# Designing a minibinder against a regulator of ribonuclease activity B domain

A tryptophan in a loop stands out in this site, lying between a strand and a short helix rich in aromatic residues. The target is a regulator of ribonuclease activity B domain-containing protein from Sphingosinicella soli, possibly one domain of it.

Target sequence: MARHSHYTFEVGGRLDSNWSVYFDFLYPSQDDFQRILNRRVVDNLETHNDNLSAPRPIEHFAYLPHAVAAEKLQDYLRERGFSIDEPRVDGGTIAVTFKRVDRPEDIDNVVIPIAHHLQELGGEYDGWGCEVVN

Starting design, a 64-residue minibinder: MLELLLELFEKFIGTYDIERIIERDGKRYLARIFYIPKDNDIYVVSLYNLEDGISYWLIARKNQ

Co-folded model of the target and the binder:
Amino acid sequence: MARHSHYTFEVGGRLDSNWSVYFDFLYPSQDDFQRILNRRVVDNLETHNDNLSAPRPIEHFAYLPHAVAAEKLQDYLRERGFSIDEPRVDGGTIAVTFKRVDRPEDIDNVVIPIAHHLQELGGEYDGWGCEVVN
Amino acid sequence: MLELLLELFEKFIGTYDIERIIERDGKRYLARIFYIPKDNDIYVVSLYNLEDGISYWLIARKNQ
Repeated sequence: MARHSHYTFEVGGRLDSNWSVYFDFLYPSQDDFQRILNRRVVDNLETHNDNLSAPRPIEHFAYLPHAVAAEKLQDYLRERGFSIDEPRVDGGTIAVTFKRVDRPEDIDNVVIPIAHHLQELGGEYDGWGCEVVN
Repeated sequence: MLELLLELFEKFIGTYDIERIIERDGKRYLARIFYIPKDNDIYVVSLYNLEDGISYWLIARKNQ
């Protein structure tokens, strides 16, 4: 009850036989899903008293379907100041690990464009991590 | 229905992404709660009634 005073609510209901309200209206966008996933990691850092505004190396993981896509990703990342580990073949895909000094508080703005670029290349963004800084 | 939506919001506030099949008054619902951490901390609570195909929702936006 007390929590309701801090929120504005919108409530609705509609026949949805084809699930379009559920999946196309109510379901998070790709960007919003990435924000949810990023928040889980940021919250975990906070449980360790992390200073989220402190820059540190942040490591990212991605998969590409073939070498040409991996090369395109590497070009995109180099233009943006990432250092890139040597790509590895992993079960028919190419795994790319890359890192840059960033602040966890900025992570959505860092990751969301990369995830979009990966989608365009037929790849998958597989998360990020860093050491705690407190 | 509002009561069930509010009940789910209160129960799962502070989570990220929860999906459950729930039963209320003999009817089954696919329930989903999302926390979207942008702007005003938005929660989306969804209920799809598996018996009649009606979607219900509550969208909570934190006050400025």

The binder's fourth strand pairs with the target's strand, while its second and third strands face target helices and loops. All structures and effects on binding here are computed by a model, and none is measured. Each variant changes the binder and is compared with the parent, the best design so far.

## P37Q/Y48K/W57T/N63E

What happens when replacements span the interface? Binder P37 touches target R35, I36 and R39, and Y48 hydrogen bonds to target D16 and W19. Binder W57 lies against target V11 through R14, V21, F25 and L26, while N63 hydrogen bonds around target H6.

Predicted affinity decreases sharply, and the model cannot place the variant reliably. Losing the broad tryptophan surface may contribute, but the effects cannot be separated.

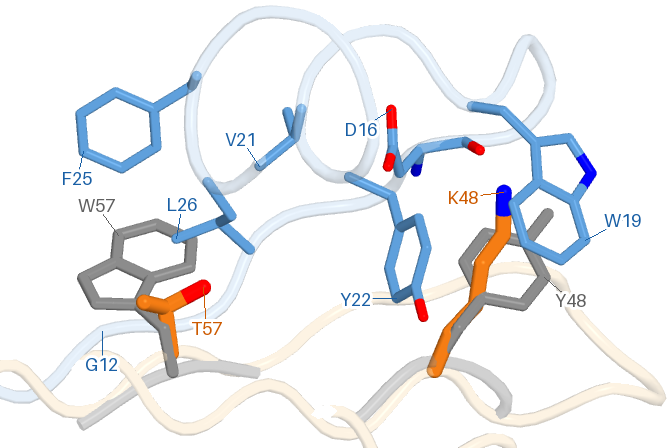
W57T and Y48K, laid onto the parent's pose near target D16, W19 and F25, with old side chains gray, new ones orange and target residues blue. The close-ups each come from a single predicted structure, whose polar contacts are dashed; some don't hold up in repeat predictions, and the text doesn't count them.

## F34M/Y35F/S46F/Y48H

What does rearranging the aromatic rings do? Binder F34 contacts target Y27, P28 and I36, and Y35 grazes target I36 and R39. Binder S46 and Y48 both meet target Y22.

Computed binding goes down. F46 reaches target V21 and L26, but M34 misses target Y27 and I36, and H48 lacks the tyrosine's hydrogen bonds. The losses may outweigh the added packing.

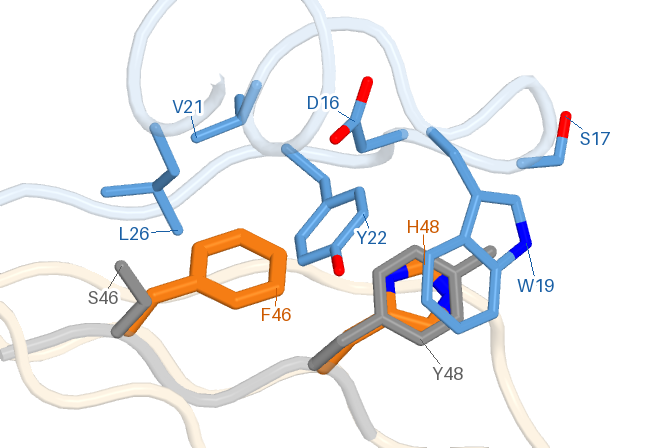
Y48H and S46F with target D16, W19, Y22 and L26.

## K62H

How does histidine compare with binder K62, which rests against target Y7?

Predicted affinity is essentially unchanged. H62 keeps that contact and adds target H6, suggesting some tolerance at this end of the strand.

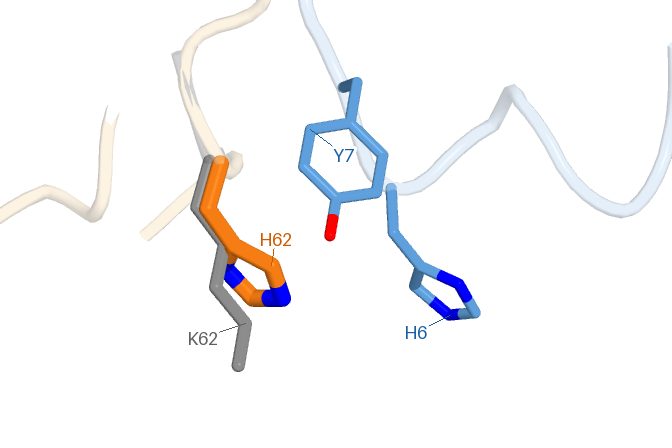
K62H beside target H6 and Y7.

## Y48R

What does arginine do in place of binder Y48, which touches target D16, W19 and Y22?

The variant is a better predicted binder and becomes the parent. R48 keeps the hydrogen bond to the target D16 backbone, adds a salt bridge to its side chain and still lies against W19. It leaves target Y22, which now hydrogen bonds to binder R32. The gain could come from this rearrangement, so it cannot simply be assigned to charge.

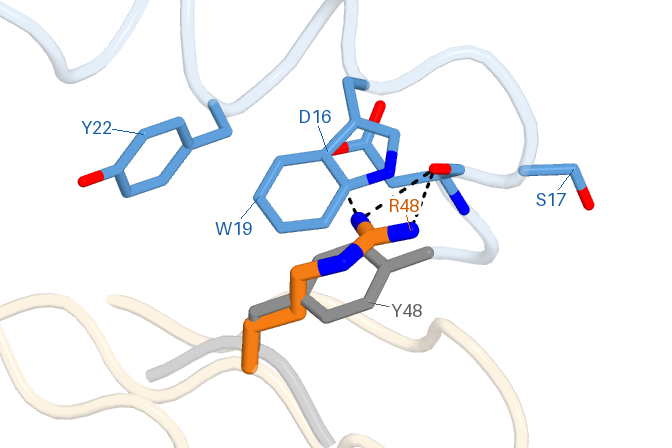
Y48R with target D16, W19 and Y22.

## I13E/G14R/F34I/R48H

How does the parent respond to redistributed charges and a branched residue at 34? Binder I13 touches target R3 and Y7, and G14 has no lasting contact. Binder F34 spans target Y27, P28 and I36, while R48 pairs with target D16.

The combination is predicted to impair binding. E13 forms a salt bridge with target R3 but leaves Y7, I34 retains only target P28, and H48 loses the polar bonds to target D16. Any of these could matter.

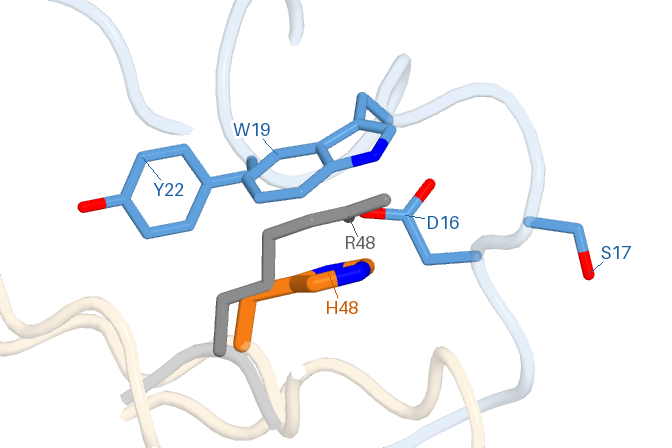
R48H with target D16, W19 and Y22.

## V44I

Does an extra methyl group matter at binder V44, which touches target L26?

Computed binding stays about level. I44 meets the same leucine, so either branched side chain seems to serve.

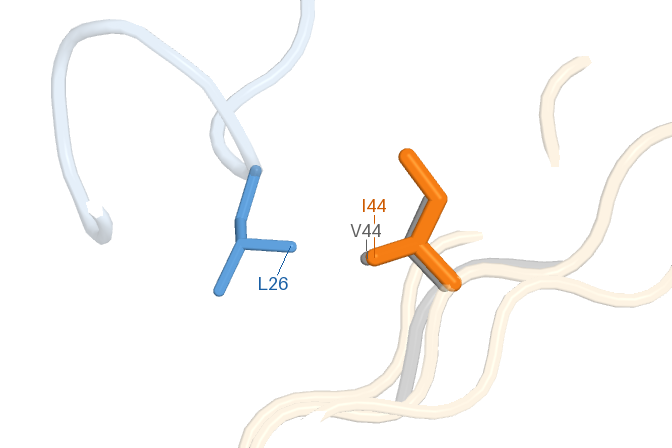
V44I against target L26.

## R32V

What follows when binder R32, which lies against target Y22 and hydrogen bonds to it, becomes valine?

Predicted affinity decreases. V32 still touches the tyrosine but cannot make the hydrogen bond, and binder F34 loses target I36. A long side chain with a polar tip probably suits this spot better.

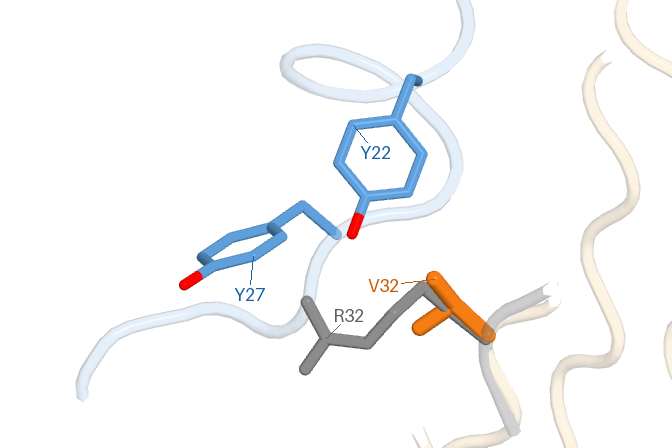
R32V near target Y22 and Y27.

## R48F

How does phenylalanine compare with binder R48, which contacts target W19 and forms a salt bridge with D16?

Predicted affinity hardly moves. F48 touches both residues without the polar bonds. The salt bridge therefore looks dispensable, and covering this patch may count for more.

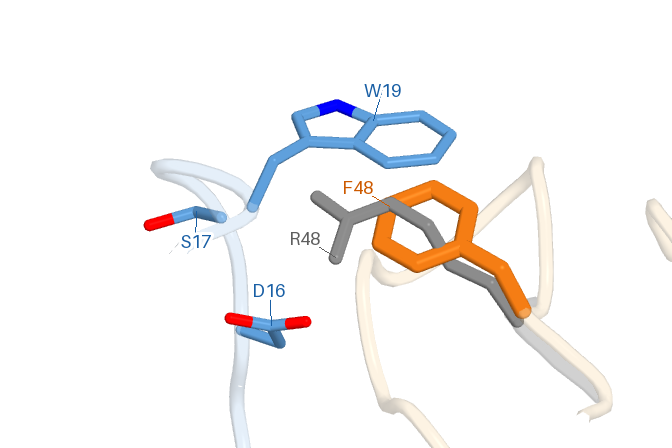
R48F with target D16 and W19.

## F34L

What if binder F34, set among target Y27, P28 and I36, becomes leucine?

Computed binding goes down steeply. Of those partners L34 keeps only P28, and binder V44 also loses target L26. Leucine is hydrophobic too, but apparently lacks the reach and flat face needed to span this patch.

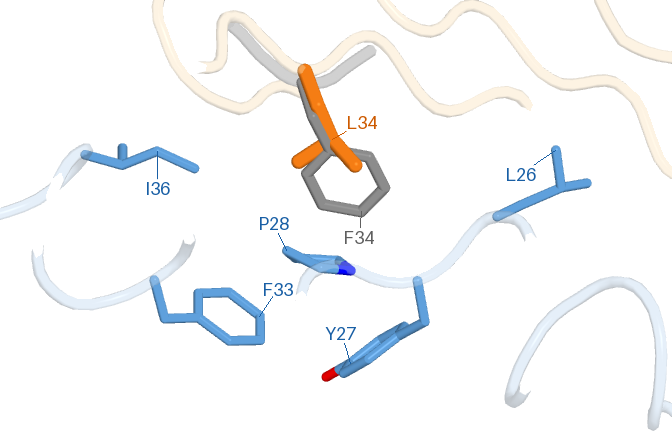
F34L among target Y27, P28 and I36.

## Y35D

What does an acid do at binder Y35, which only brushes target I36 and R39?

This is a much poorer predicted binder, even though D35 forms a salt bridge with target R39. Binder R32 and K38 lose packing against target Y22 and D32, respectively. Aspartate is poorly suited to strands and may unsettle this one, though the contacts do not establish that.

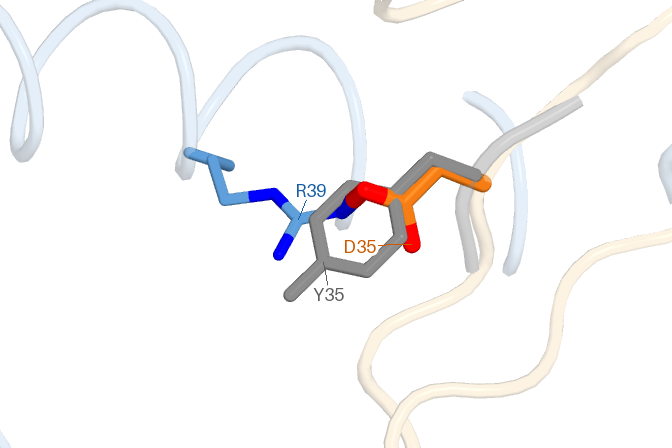
Y35D beside target R39.

## L2F/R32L/I36N/R48V

How do these changes in size and polarity play out together? Binder L2 touches target V11, R32 bonds to target Y22, I36 rests on target D32, and R48 pairs with target D16.

Predicted affinity decreases greatly. L32 touches more of the target and N36 hydrogen bonds to target D32, but the bond from position 32 to target Y22 is gone, and V48 misses target D16. Binder F34 and P37 also lose packing, so the cause may be shared.

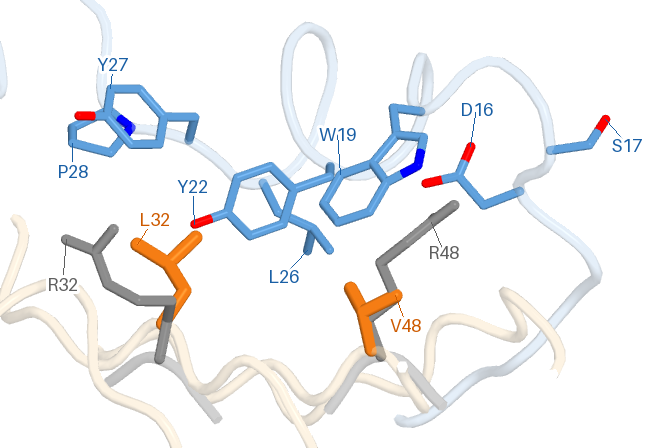
R32L and R48V with target D16, W19, Y22 and Y27.

## L2G/L6I/D17S/F34Y

What comes of altering the helix and sheet together? Binder L2 contacts target V11, L6 meets target H4 and F9, D17 grazes target F33, and F34 spans target Y27, P28 and I36.

The set is predicted to impair binding severely. G2, I6 and S17 make no lasting contacts, and Y34 misses target I36. Weaker helix packing and the added hydroxyl are both plausible causes.

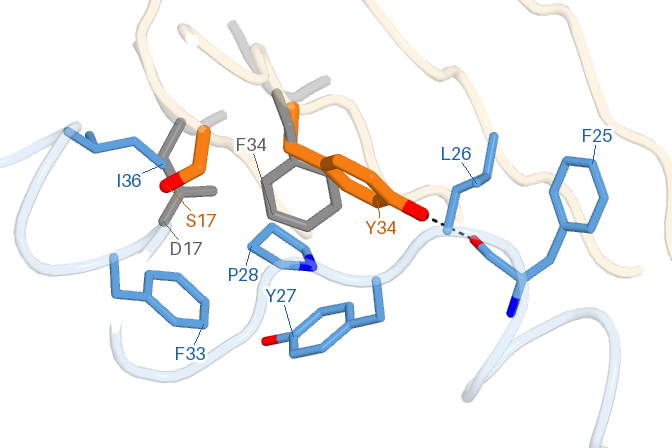
F34Y and D17S near target Y27, P28, F33 and I36.

## L30F

What does a ring do at binder L30, which lies against target W19 and Y22?

Computed binding goes up, and F30 is carried forward. It has the same partners, while binder S46 regains target Y22 and binder I36 reaches target I36. The larger, flat side chain probably fits the aromatic pair more closely.

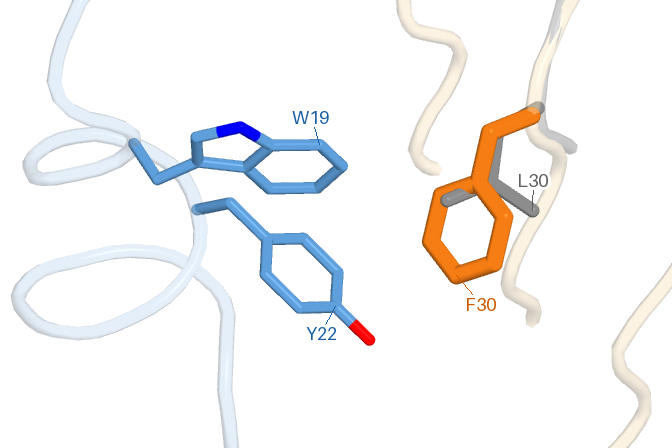
L30F against target W19 and Y22.

## I18V/R48Y/S55I/A60L

How does a more hydrophobic sheet fare? Binder I18 has no lasting contact, and R48 meets target D16 and W19. Binder S55 hydrogen bonds to target D16 and touches V21, while A60 faces target Y7 and F9.

Predicted affinity increases, and all four replacements enter the parent. I55 gives up the bond to target D16 but reaches Y22 and L26, keeping its backbone pairing with R14. Y48 hydrogen bonds to target W19, L60 keeps alanine's partners, and V18 makes no steady contact. Fuller nonpolar packing is a likely reason, though no replacement can be credited alone.

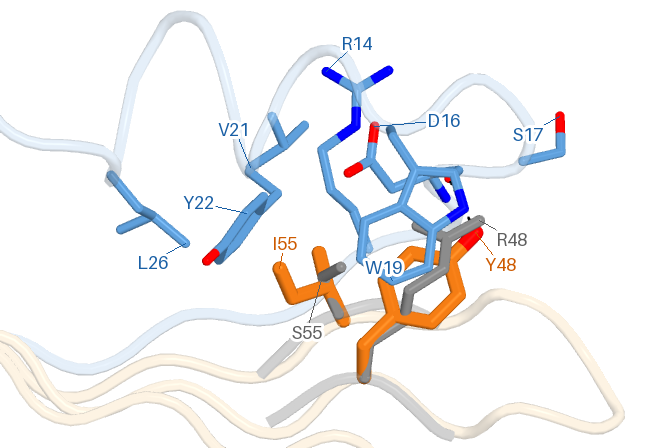
S55I and R48Y with target D16, W19, V21, Y22 and L26.

## I36M

How does flexible methionine compare with binder I36, now touching target P28 and D32?

The result is a poorer predicted binder. M36 keeps both partners, but nearby binder K38 loses its salt bridge with target D32 and its packing against R35. Branched isoleucine may hold the adjoining loop in place better.

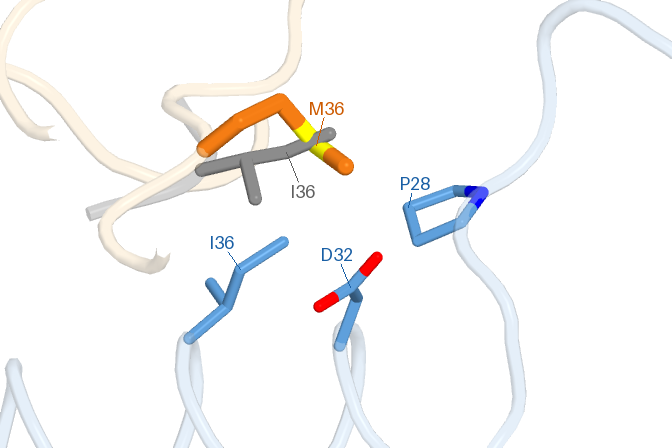
I36M near target P28, D32 and I36.

## I59V

What if binder I59, which pairs its backbone with target E10 and touches E10 and F25, is shortened to valine?

Computed binding is much the same. V59 loses the side-chain contacts but keeps the backbone bond, which may be this position's main contribution.

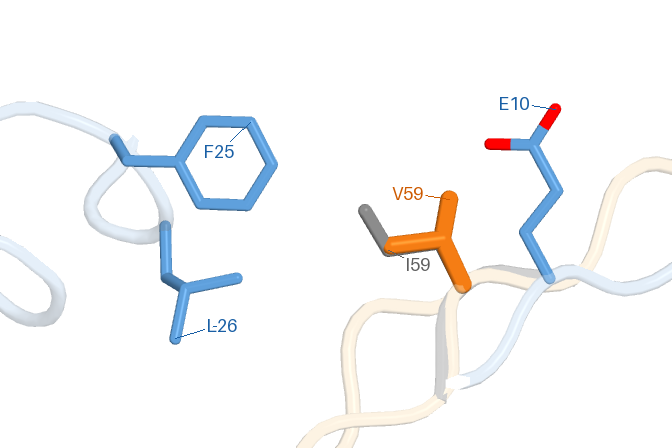
I59V near target E10 and F25.

## K38E/G53M/I59H/L60V

What does a charge reversal do alongside changes to the pairing strand? Binder K38 forms a salt bridge with target D32, G53 and I59 pair with the backbones of target D16 and E10, and L60 meets target Y7 and F9.

Predicted affinity decreases. The backbone bonds survive and M53 gains target S17 and W19, but E38 loses the salt bridge and lies near acidic target D108. The binder's helix also loses packing on target H4. Charge mismatch is one possible cause among several.

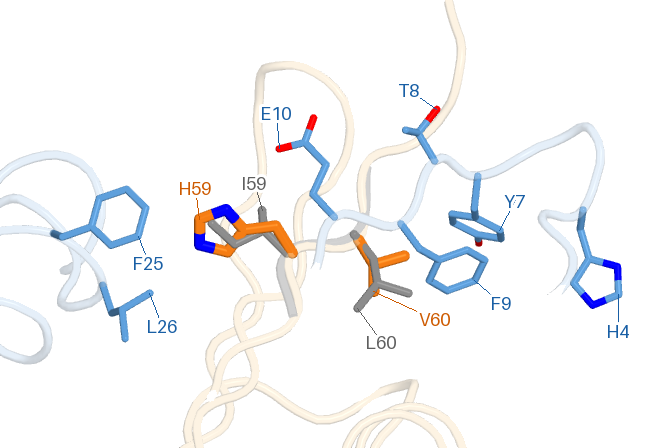
I59H and L60V with target Y7, F9, E10 and F25.

## R32Y

How does tyrosine behave in place of binder R32, the hydrogen-bond partner of target Y22?

Computed binding goes down markedly. Y32 touches target Y22, Y27 and P28 but lacks the hydrogen bond, and binder I36 and K38 lose packing on target P28 and D32. As with valine, the missing bond may matter, and the ring may also crowd its neighbours.

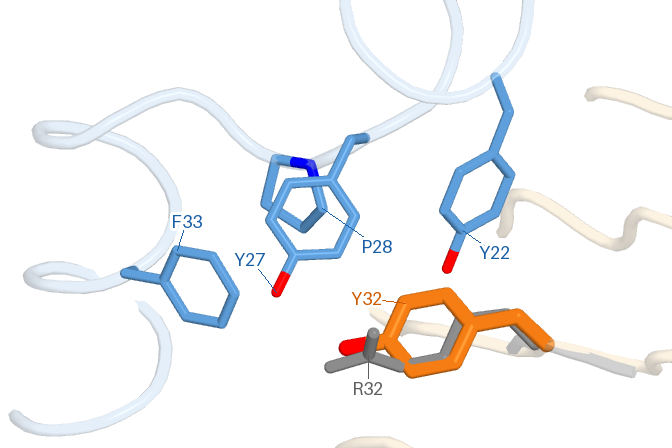
R32Y among target Y22, Y27 and P28.

## What the predictions favor

The best design is the starting sequence with I18V/L30F/S55I/A60L, position 48 having returned to tyrosine. It is a far better predicted binder than the start, with a confidently modelled interface.

Final design: MLELLLELFEKFIGTYDVERIIERDGKRYFARIFYIPKDNDIYVVSLYNLEDGIIYWLILRKNQ

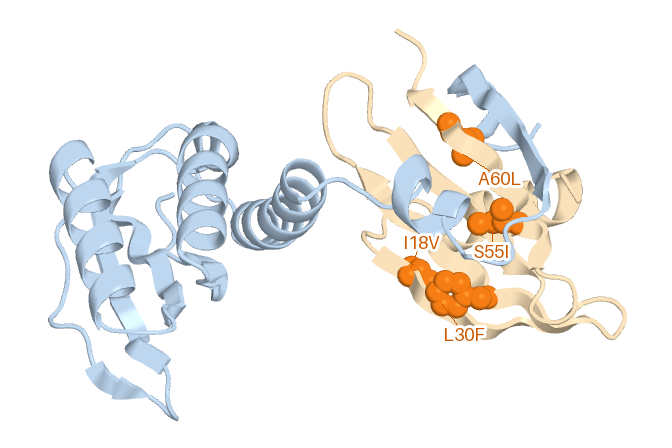
The final complex, with the target pale blue, the binder pale orange and side chains that differ from the start as orange spheres.

The predictions favor a binder strand that pairs with the target backbone from H6 to D16 and carries nonpolar side chains. In the final model, binder I55 and W57 cover target V21 and L26, and L60 meets target Y7 and F9, although none is tested alone.

The target's aromatic residues favor large partners. Phenylalanine suits binder position 30, against target W19 and Y22, and position 34, across target Y27, P28 and I36. Position 48 accepts arginine, phenylalanine or tyrosine over target D16 and W19. Arginine is preferred at binder 32, where it bonds to target Y22, and isoleucine at 36, beside the salt bridge from binder K38 to target D32. Binder positions 44, 59 and 62 tolerate the modest replacements tried.

The predictions argue against leucine at binder position 34, valine or tyrosine at 32, aspartate at 35 and methionine at 36. A new salt bridge or a wider spread of contacts does not ensure better computed binding, especially when neighbouring residues lose their packing.